Substitutions in a nanobody against a Hymenobacter HTH LytTR-type domain-containing protein

Target sequence: MKVNKKIVRVNYAELLYIEALSDYSVLVLDKQKLIVYSTLKVLESRLPATQFARVHRSYIVNTKRIDAVEDHILGFGKHEIPVSKSYQEGFYRRLRGA

Starting nanobody (VHH): QVQLVESGGSLVQPGGSLRLSCAASGRTSSISNMGWFRQAPGKEREFVAAILLKYGITNYADSAKGRFTLSRDNTKNTVYLQMNSLKPDDTAVYYCAARTKKDYKLRPEDADYWGQGTQVTVSS

This is the structural model for those sequences.
Amino acid sequence: MKVNKKIVRVNYAELLYIEALSDYSVLVLDKQKLIVYSTLKVLESRLPATQFARVHRSYIVNTKRIDAVEDHILGFGKHEIPVSKSYQEGFYRRLRGA
Amino acid sequence: QVQLVESGGSLVQPGGSLRLSCAASGRTSSISNMGWFRQAPGKEREFVAAILLKYGITNYADSAKGRFTLSRDNTKNTVYLQMNSLKPDDTAVYYCAARTKKDYKLRPEDADYWGQGTQVTVSS
Repeated sequence: MKVNKKIVRVNYAELLYIEALSDYSVLVLDKQKLIVYSTLKVLESRLPATQFARVHRSYIVNTKRIDAVEDHILGFGKHEIPVSKSYQEGFYRRLRGA
Repeated sequence: QVQLVESGGSLVQPGGSLRLSCAASGRTSSISNMGWFRQAPGKEREFVAAILLKYGITNYADSAKGRFTLSRDNTKNTVYLQMNSLKPDDTAVYYCAARTKKDYKLRPEDADYWGQGTQVTVSS
């Protein structure tokens, strides 16, 4: 099927994080960046909750790809993603309980 | 505030190439998107190309696809428009534009900052 996410083949292991901008989101992968015209609310409902977490109004992260955590900032190589206050308690509880 | 300075406009022959530059100064960390518009005599200003500076993702008008390439320097304060296979229809004043909002769309009414323009003339 060519109309859904299967047309844009996304290997979840390669997906680092997603940033919401205005009316679209950017999927940041290891070797490429893809634009999708969808909200984080919609994308969050479609992604495996065991691998992906909303950490900010503007960010969903792949929890299996976090390579550093410091002062509520998540590292993904060169990229730094903030965990906003309202997401911190739930996110860190999940991270420790893994 | 942000200032935009274009350069590189010139007279070229059809089929020629030209590279435009736009340098941003001032509060450049607030810029999320930069791009180029053009306006030919008697026509409306039209979108040419834009780049989302953080991710390097580009978007082109149909008239520019395959011939023009928008890129940025390492500092992300300067963007370049490489124009190849130039045609008389490409003759226009080219304007650099910038936005501070995280918005991929770049329309004339949505730009927060404009340069003064640089003339490109493709003479037969």

The site on this LytTR-type protein comprised the strand residues Tyr17, Glu19, Val26, Val28, Lys33, Ile35 and Tyr59, plus a loop made of Leu21, Ser22, Asp23 and Tyr24. The nanobody reached it with CDR2 and CDR3. All structures and outcomes here were computed, and none was checked by experiment.

Numbering runs sequentially along each chain and follows no antibody scheme. Every substitution was made in the nanobody, and each variant was compared with the template, meaning the best design up to that point.

(1) Tyr104→Phe removed the hydroxyl from a CDR3 residue that lay against target Tyr24 and Ile35 and made a backbone hydrogen bond to Tyr24. Predicted affinity decreased. No reliable binding pose emerged. Since Phe keeps the ring, the polar tip may have mattered, although the contacts showed no partner for it.

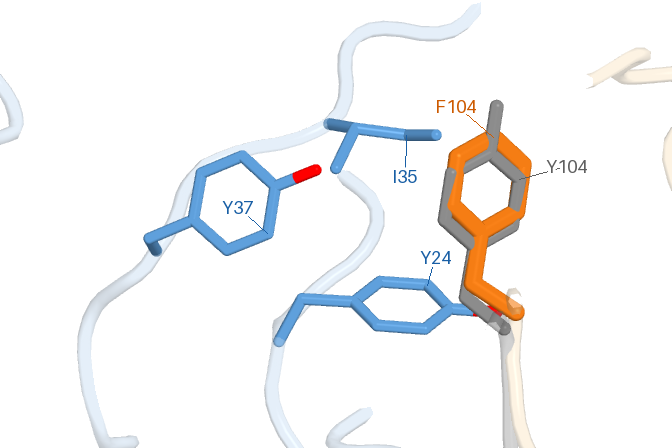
Tyr104→Phe, with the old side chain in gray, the new one in orange, and target Tyr24, Ile35 and Tyr37 in blue. Here and below, any dashes link polar atoms that lie close in one sampled model; some don't hold up in repeat predictions, and the text doesn't count them.

(2) Leu52→Phe enlarged a CDR2 residue that only grazed target Leu21 and Tyr24. The variant was a poorer predicted binder and could not be placed with confidence. There may have been too little room for a rigid ring.

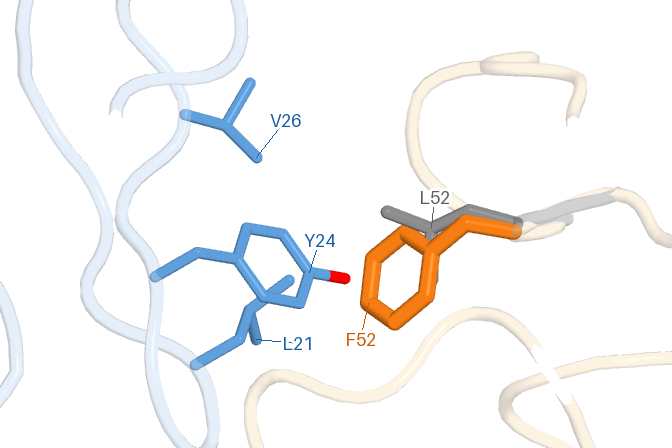
Leu52→Phe laid onto the template's pose, with target Leu21, Tyr24 and Val26.

(3) Tyr55→Ile replaced a CDR2 residue that hydrogen-bonded to target Tyr17 and Glu19 and rested on Tyr17, Val26, Val28 and Lys33. Computed binding went down, leaving no dependable pose. Ile is hydrophobic, but it probably could not replace a flat ring that both covered the strands and delivered a hydroxyl.

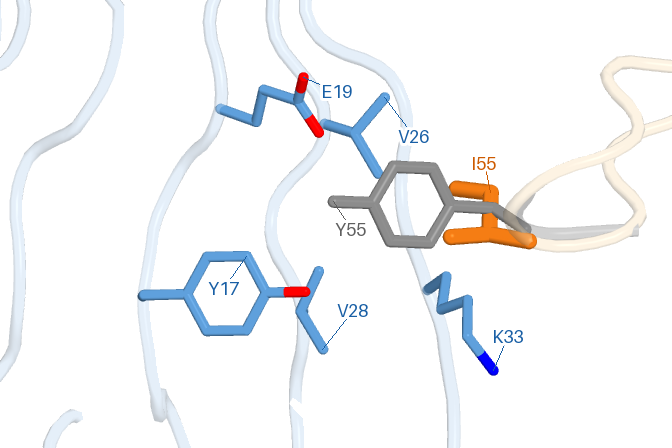
Tyr55→Ile laid onto the template's pose, with target Tyr17, Glu19, Val26, Val28 and Lys33.

(4) Tyr55→Arg put a positive charge where the tyrosine had bonded to target Tyr17 and Glu19. This was a predicted loss, and the pose was uncertain. Arg can pair with glutamate in principle, but the target's two valines and positive Lys33 likely made poor surroundings for it.

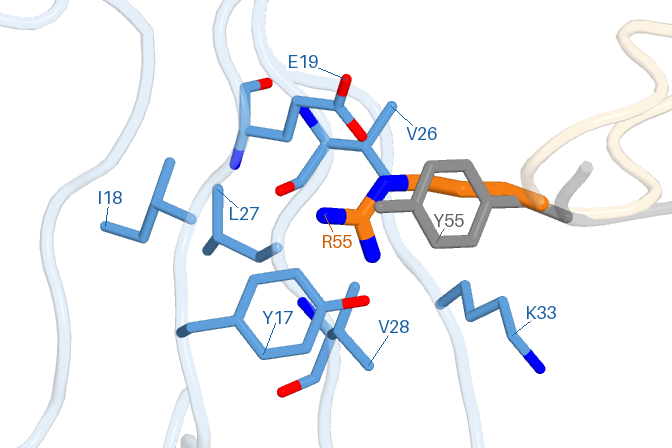
Tyr55→Arg laid onto the template's pose, with target Tyr17, Glu19, Val26, Val28 and Lys33 among the residues drawn.

(5) Tyr55→Lys exchanged the same ring, seated on target Val26 and Val28, for a flexible chain ending in an amine. The substitution was expected to hurt. No convincing complex formed, which suggested that a possible salt bridge to target Glu19 was no substitute for the tyrosine's fit.

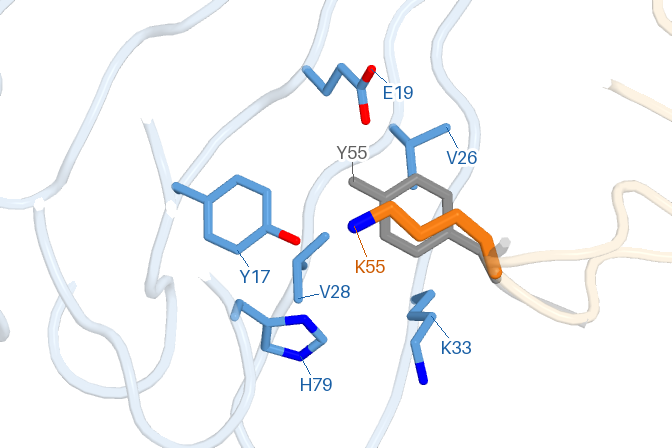
Tyr55→Lys laid onto the template's pose, with target Tyr17, Glu19, Val26, Val28, Lys33 and His79.

(6) Leu52→Arg added length and charge at the position that brushed target Leu21 and Tyr24. Predicted affinity fell, and the binding mode was unresolved. Phe and Arg differ chemically but are both larger than Leu, so crowding was a plausible common cause.

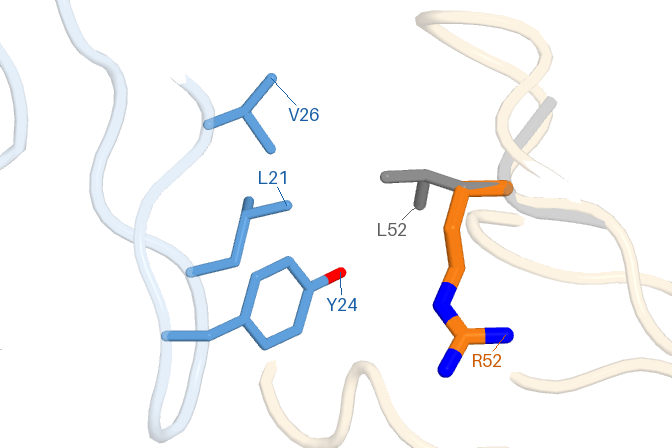
Leu52→Arg laid onto the template's pose, with target Leu21, Tyr24 and Val26.

(7) Asp103→Asn neutralized a CDR3 residue that sat against target Ser22, with little change in shape. The result was a poorer predicted binder without a trustworthy pose. The contacts did not explain why, but removing the charge was evidently not enough to help.

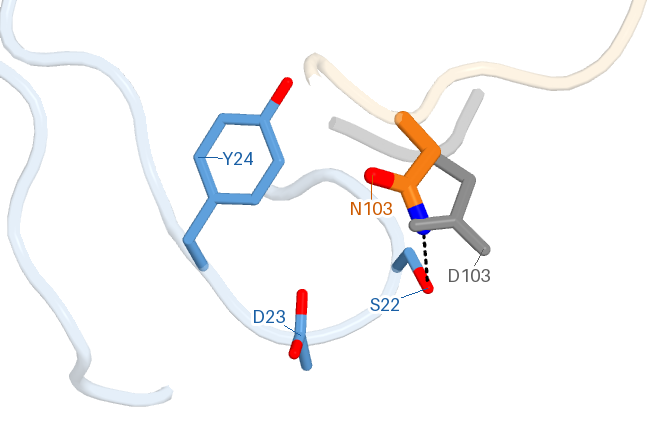
Asp103→Asn beside target Ser22, Asp23 and Tyr24.

(8) Leu106→Phe changed a CDR3 residue that had no consistent contact with the target. Computed binding went up sharply, and this variant became the template. Phe106 made no lasting contact either, but neighboring Lys105 now leaned on target Tyr24. Three packing contacts disappeared: binder Tyr55, Ile57 and Lys102 with target Tyr17, Val26 and Leu21, respectively. The benefit was presumably indirect, perhaps because the larger ring supported a favorable CDR3 conformation.

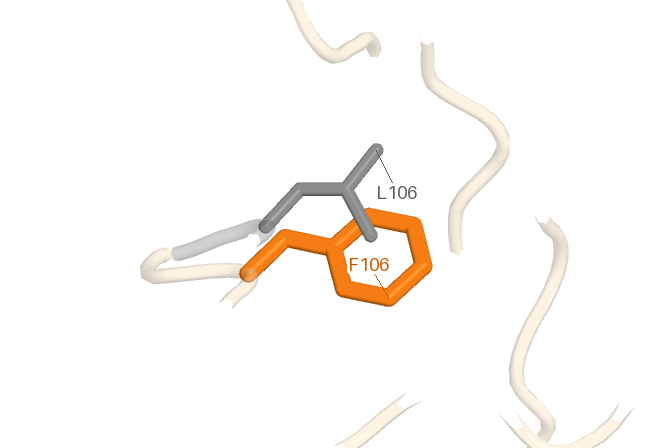
Leu106→Phe, with no target residue near enough to be drawn.

(9) Asp103→Ala trimmed the side chain touching target Ser22 to a methyl group. This gave a large predicted gain, and the template now carried Asp103→Ala/Leu106→Phe. Ala103 only skimmed target Leu21, Ser22 and Asp23, but its neighbors gained backbone hydrogen bonds: Lys102 with target Ser22, including a bond between the two main chains, and Tyr104 with target Asp23. Binder Lys102 lost its salt bridge to target Glu19, and binder Lys54 lost a hydrogen bond to target Tyr59. Given the Asn result, a nonpolar side chain may have been what let CDR3 settle against the target loop.

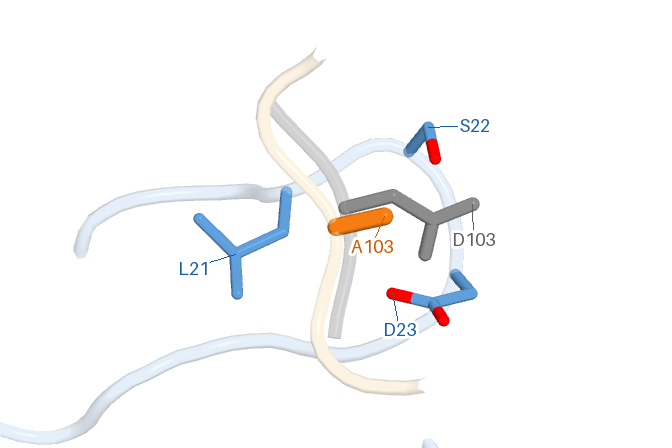
Asp103→Ala beside target Leu21, Ser22 and Asp23.

(10) Tyr104→Arg replaced the ring that lay on target Tyr24 and Ile35, at a position now making a backbone hydrogen bond to target Asp23. Predicted affinity decreased steeply, and no credible pose remained. A flexible, charged chain was probably a poor match for this aromatic and aliphatic patch.

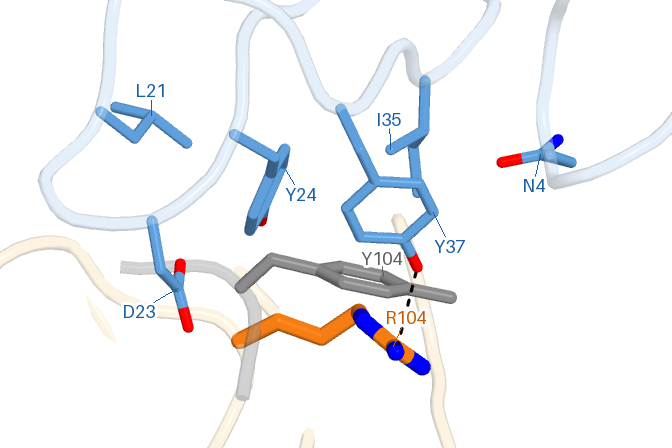
Tyr104→Arg with target Asn4, Leu21, Asp23, Tyr24, Ile35 and Tyr37.

(11) Ala103→Thr introduced a branched, polar side chain where Ala lightly met target Leu21, Ser22 and Asp23. Computed binding went down. Contacts nevertheless appeared: Thr103 pressed against target Asp23, binder Lys101 met target Ser22, and binder Lys102 regained its salt bridge to target Glu19. These did not account for the loss, though polarity or branching near the backbone may have carried a cost.

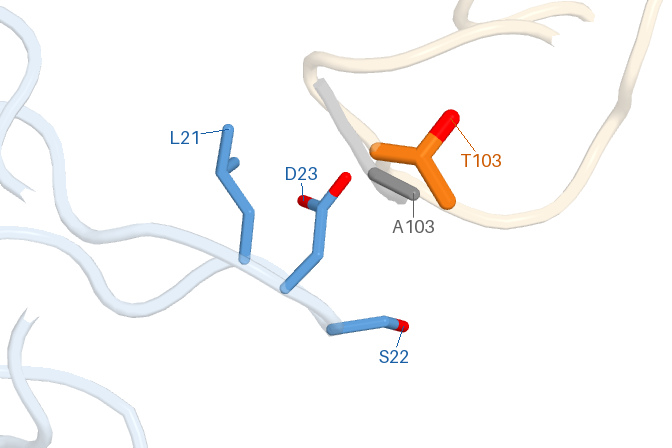
Ala103→Thr beside target Leu21, Ser22 and Asp23.

(12) Tyr104→Thr kept a hydroxyl but removed the ring that covered target Tyr24 and Ile35. It was a much poorer predicted binder, with no well-defined pose. Thr was likely too short to span those two residues.

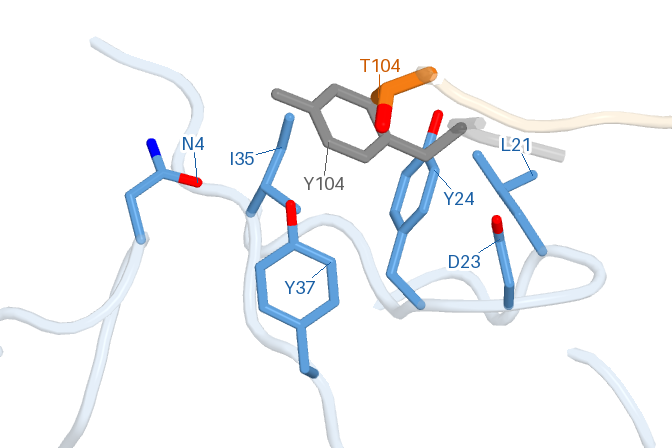
Tyr104→Thr with target Asn4, Leu21, Asp23, Tyr24, Ile35 and Tyr37.

(13) Leu52→Val shortened a residue that, in this template, rested against target Leu21. Predicted affinity was essentially unchanged, so Leu stayed. Val52 had no persistent target contact, while binder Lys54 hydrogen-bonded to target Tyr59, Ile57 reached target Val26, and Lys102 paired with target Glu19. The Leu21 contact was either dispensable or offset, and the position seemed to tolerate shrinking better than growing.

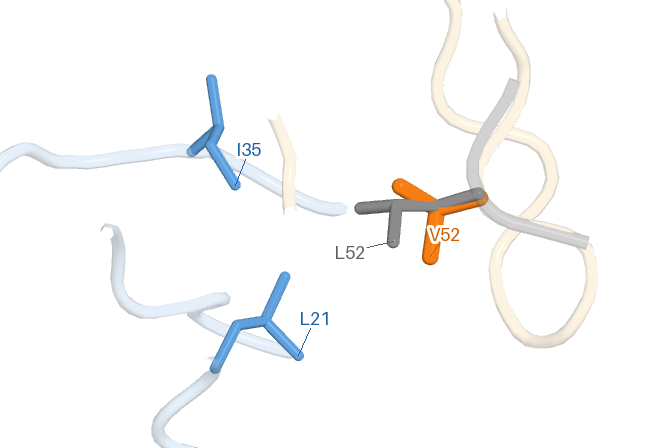
Leu52→Val with target Leu21 and Ile35.

(14) Ala103→Met placed a long, unbranched side chain where the methyl group skimmed target Leu21, Ser22 and Asp23. Computed binding held about level, and Ala was retained. Met103 lay along target Ser22 and Asp23, and the salt bridge from binder Lys102 to target Glu19 returned. Small size therefore seemed unnecessary. Ala and Met are both nonpolar, unlike Asp, Asn and Thr.

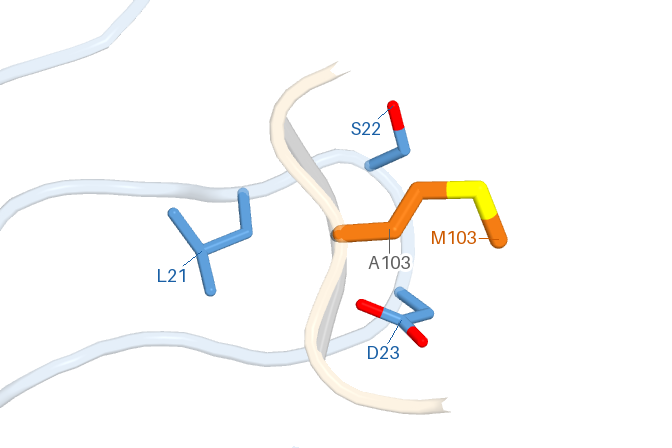
Ala103→Met beside target Leu21, Ser22 and Asp23.

(15) Tyr55→Phe deleted the hydroxyl from the residue that hydrogen-bonded to target Tyr17 and Glu19 and lay across Glu19, Val26, Val28 and Lys33. The predicted loss was large. Phe55 kept the same packing partners, but the hydrogen bonds vanished and the nanobody shifted on the target. Because only the hydroxyl differed, its bonds probably helped fix the binding orientation.

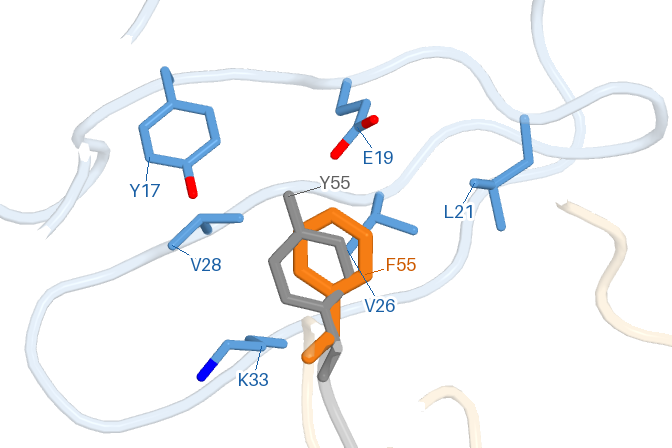
Tyr55→Phe with target Tyr17, Glu19, Leu21, Val26, Val28 and Lys33.

(16) Lys101→Leu put a hydrophobic side chain at a CDR3 position in only marginal contact with target Ser22. It was expected to hurt considerably. Leu101 found no stable target contact, and the pose moved. So faint an original contact hardly explained this, and an effect on loop shape or charge was only a possibility.

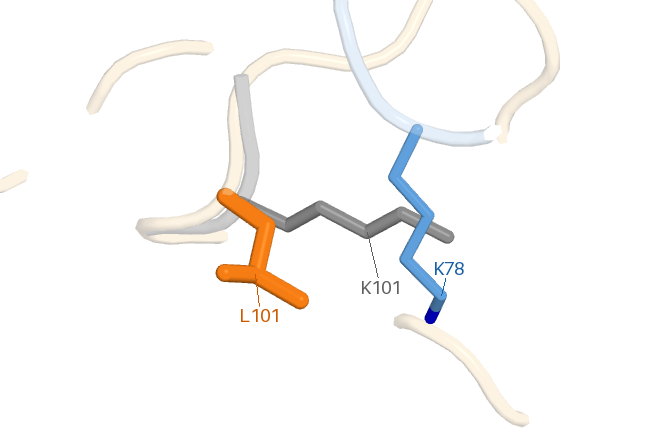
Lys101→Leu, with the template laid onto the variant's pose and target Lys78 drawn.

(17) Lys54→Leu removed the CDR2 charge that formed a salt bridge with target Glu19. The variant was a comparable predicted binder, and the template kept Lys. Leu54 scarcely reached Glu19, but binder Lys102 formed a salt bridge to it, which may have compensated.

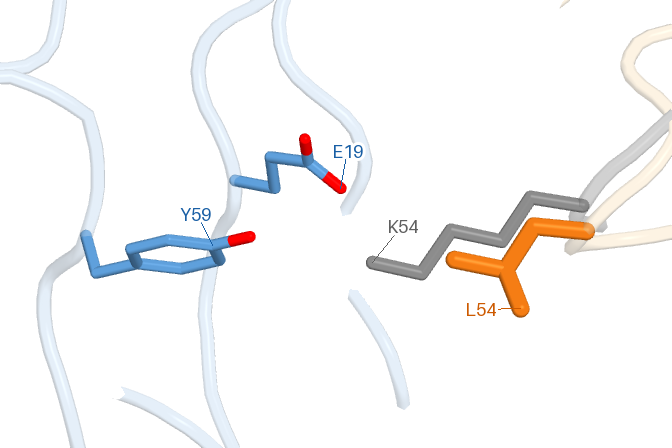
Lys54→Leu with target Glu19 and Tyr59.

(18) Tyr104→Trp enlarged the aromatic residue that contacted target Tyr24 and Ile35 and made a backbone hydrogen bond to Asp23. There was no clear predicted gain or loss, so Tyr remained. Trp104 preserved those interactions, while binder Lys54 bonded to target Tyr59 and binder Lys102 paired with target Glu19. A large ring bearing a polar group seemed to suit this spot, although Phe had been tested only in the starting design.

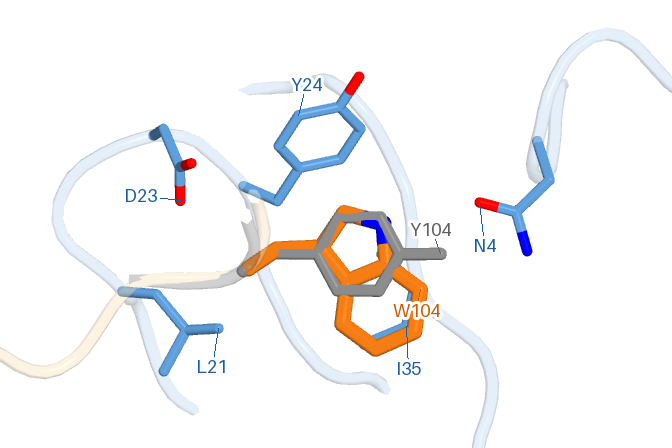
Tyr104→Trp with target Asn4, Leu21, Asp23, Tyr24 and Ile35.

(19) Tyr55→Ile was made again, now in the doubly substituted template, where the tyrosine still bonded to target Tyr17 and Glu19 and covered Val26, Val28 and Lys33. Predicted affinity dropped heavily, and the nanobody could not be placed reliably. The CDR3 changes apparently could not make up for losing both ring and hydroxyl.

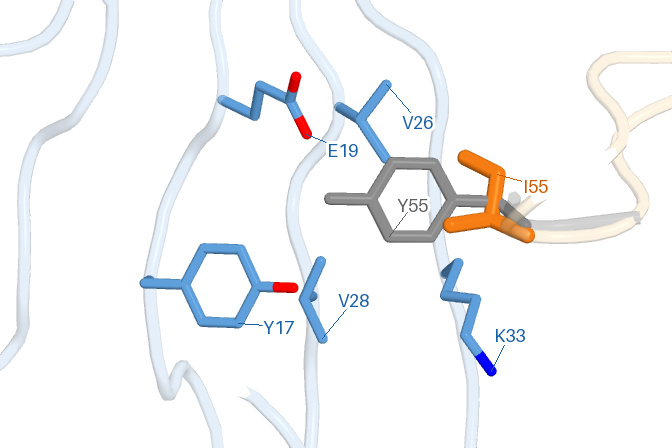
Tyr55→Ile laid onto the template's pose, with target Tyr17, Glu19, Val26, Val28 and Lys33.

The best design overall was variant 9, Asp103→Ala/Leu106→Phe, a far better predicted binder than the starting nanobody, with a confidently modelled interface.

Final sequence: QVQLVESGGSLVQPGGSLRLSCAASGRTSSISNMGWFRQAPGKEREFVAAILLKYGITNYADSAKGRFTLSRDNTKNTVYLQMNSLKPDDTAVYYCAARTKKAYKFRPEDADYWGQGTQVTVSS

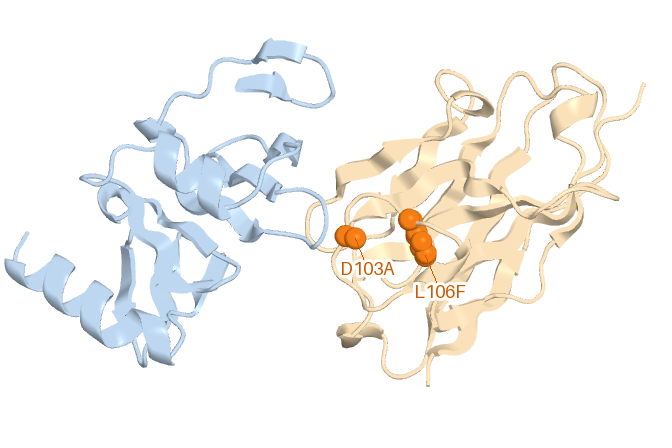
The whole final complex, with the target in pale blue, the nanobody in pale orange, and the side chains from Asp103→Ala/Leu106→Phe as orange spheres.

For this target, the predictions favored a binder built around two aromatic residues. Position 55 needed Tyr, with its ring over target Val26, Val28 and Lys33 and its hydroxyl bonded to target Tyr17 and Glu19. Position 104 accepted Tyr or Trp against target Tyr24 and Ile35. Backbone hydrogen bonds tied binder Lys102 to target Ser22, and binder Tyr104 and Lys105 to target Asp23. Around these, the predictions preferred nonpolar Ala or Met at 103, Phe over Leu at 106, and Lys over Leu at 101, even though the last two positions had little or no direct contact.

There was some freedom at binder position 52, which took Leu or Val, and at 54, where Leu matched Lys in predicted binding while another lysine paired with target Glu19. The predictions argued against Phe, Ile, Arg or Lys at 55, against Phe, Arg or Thr at 104, against the larger Phe or Arg at 52, and against polar Asp, Asn or Thr at 103.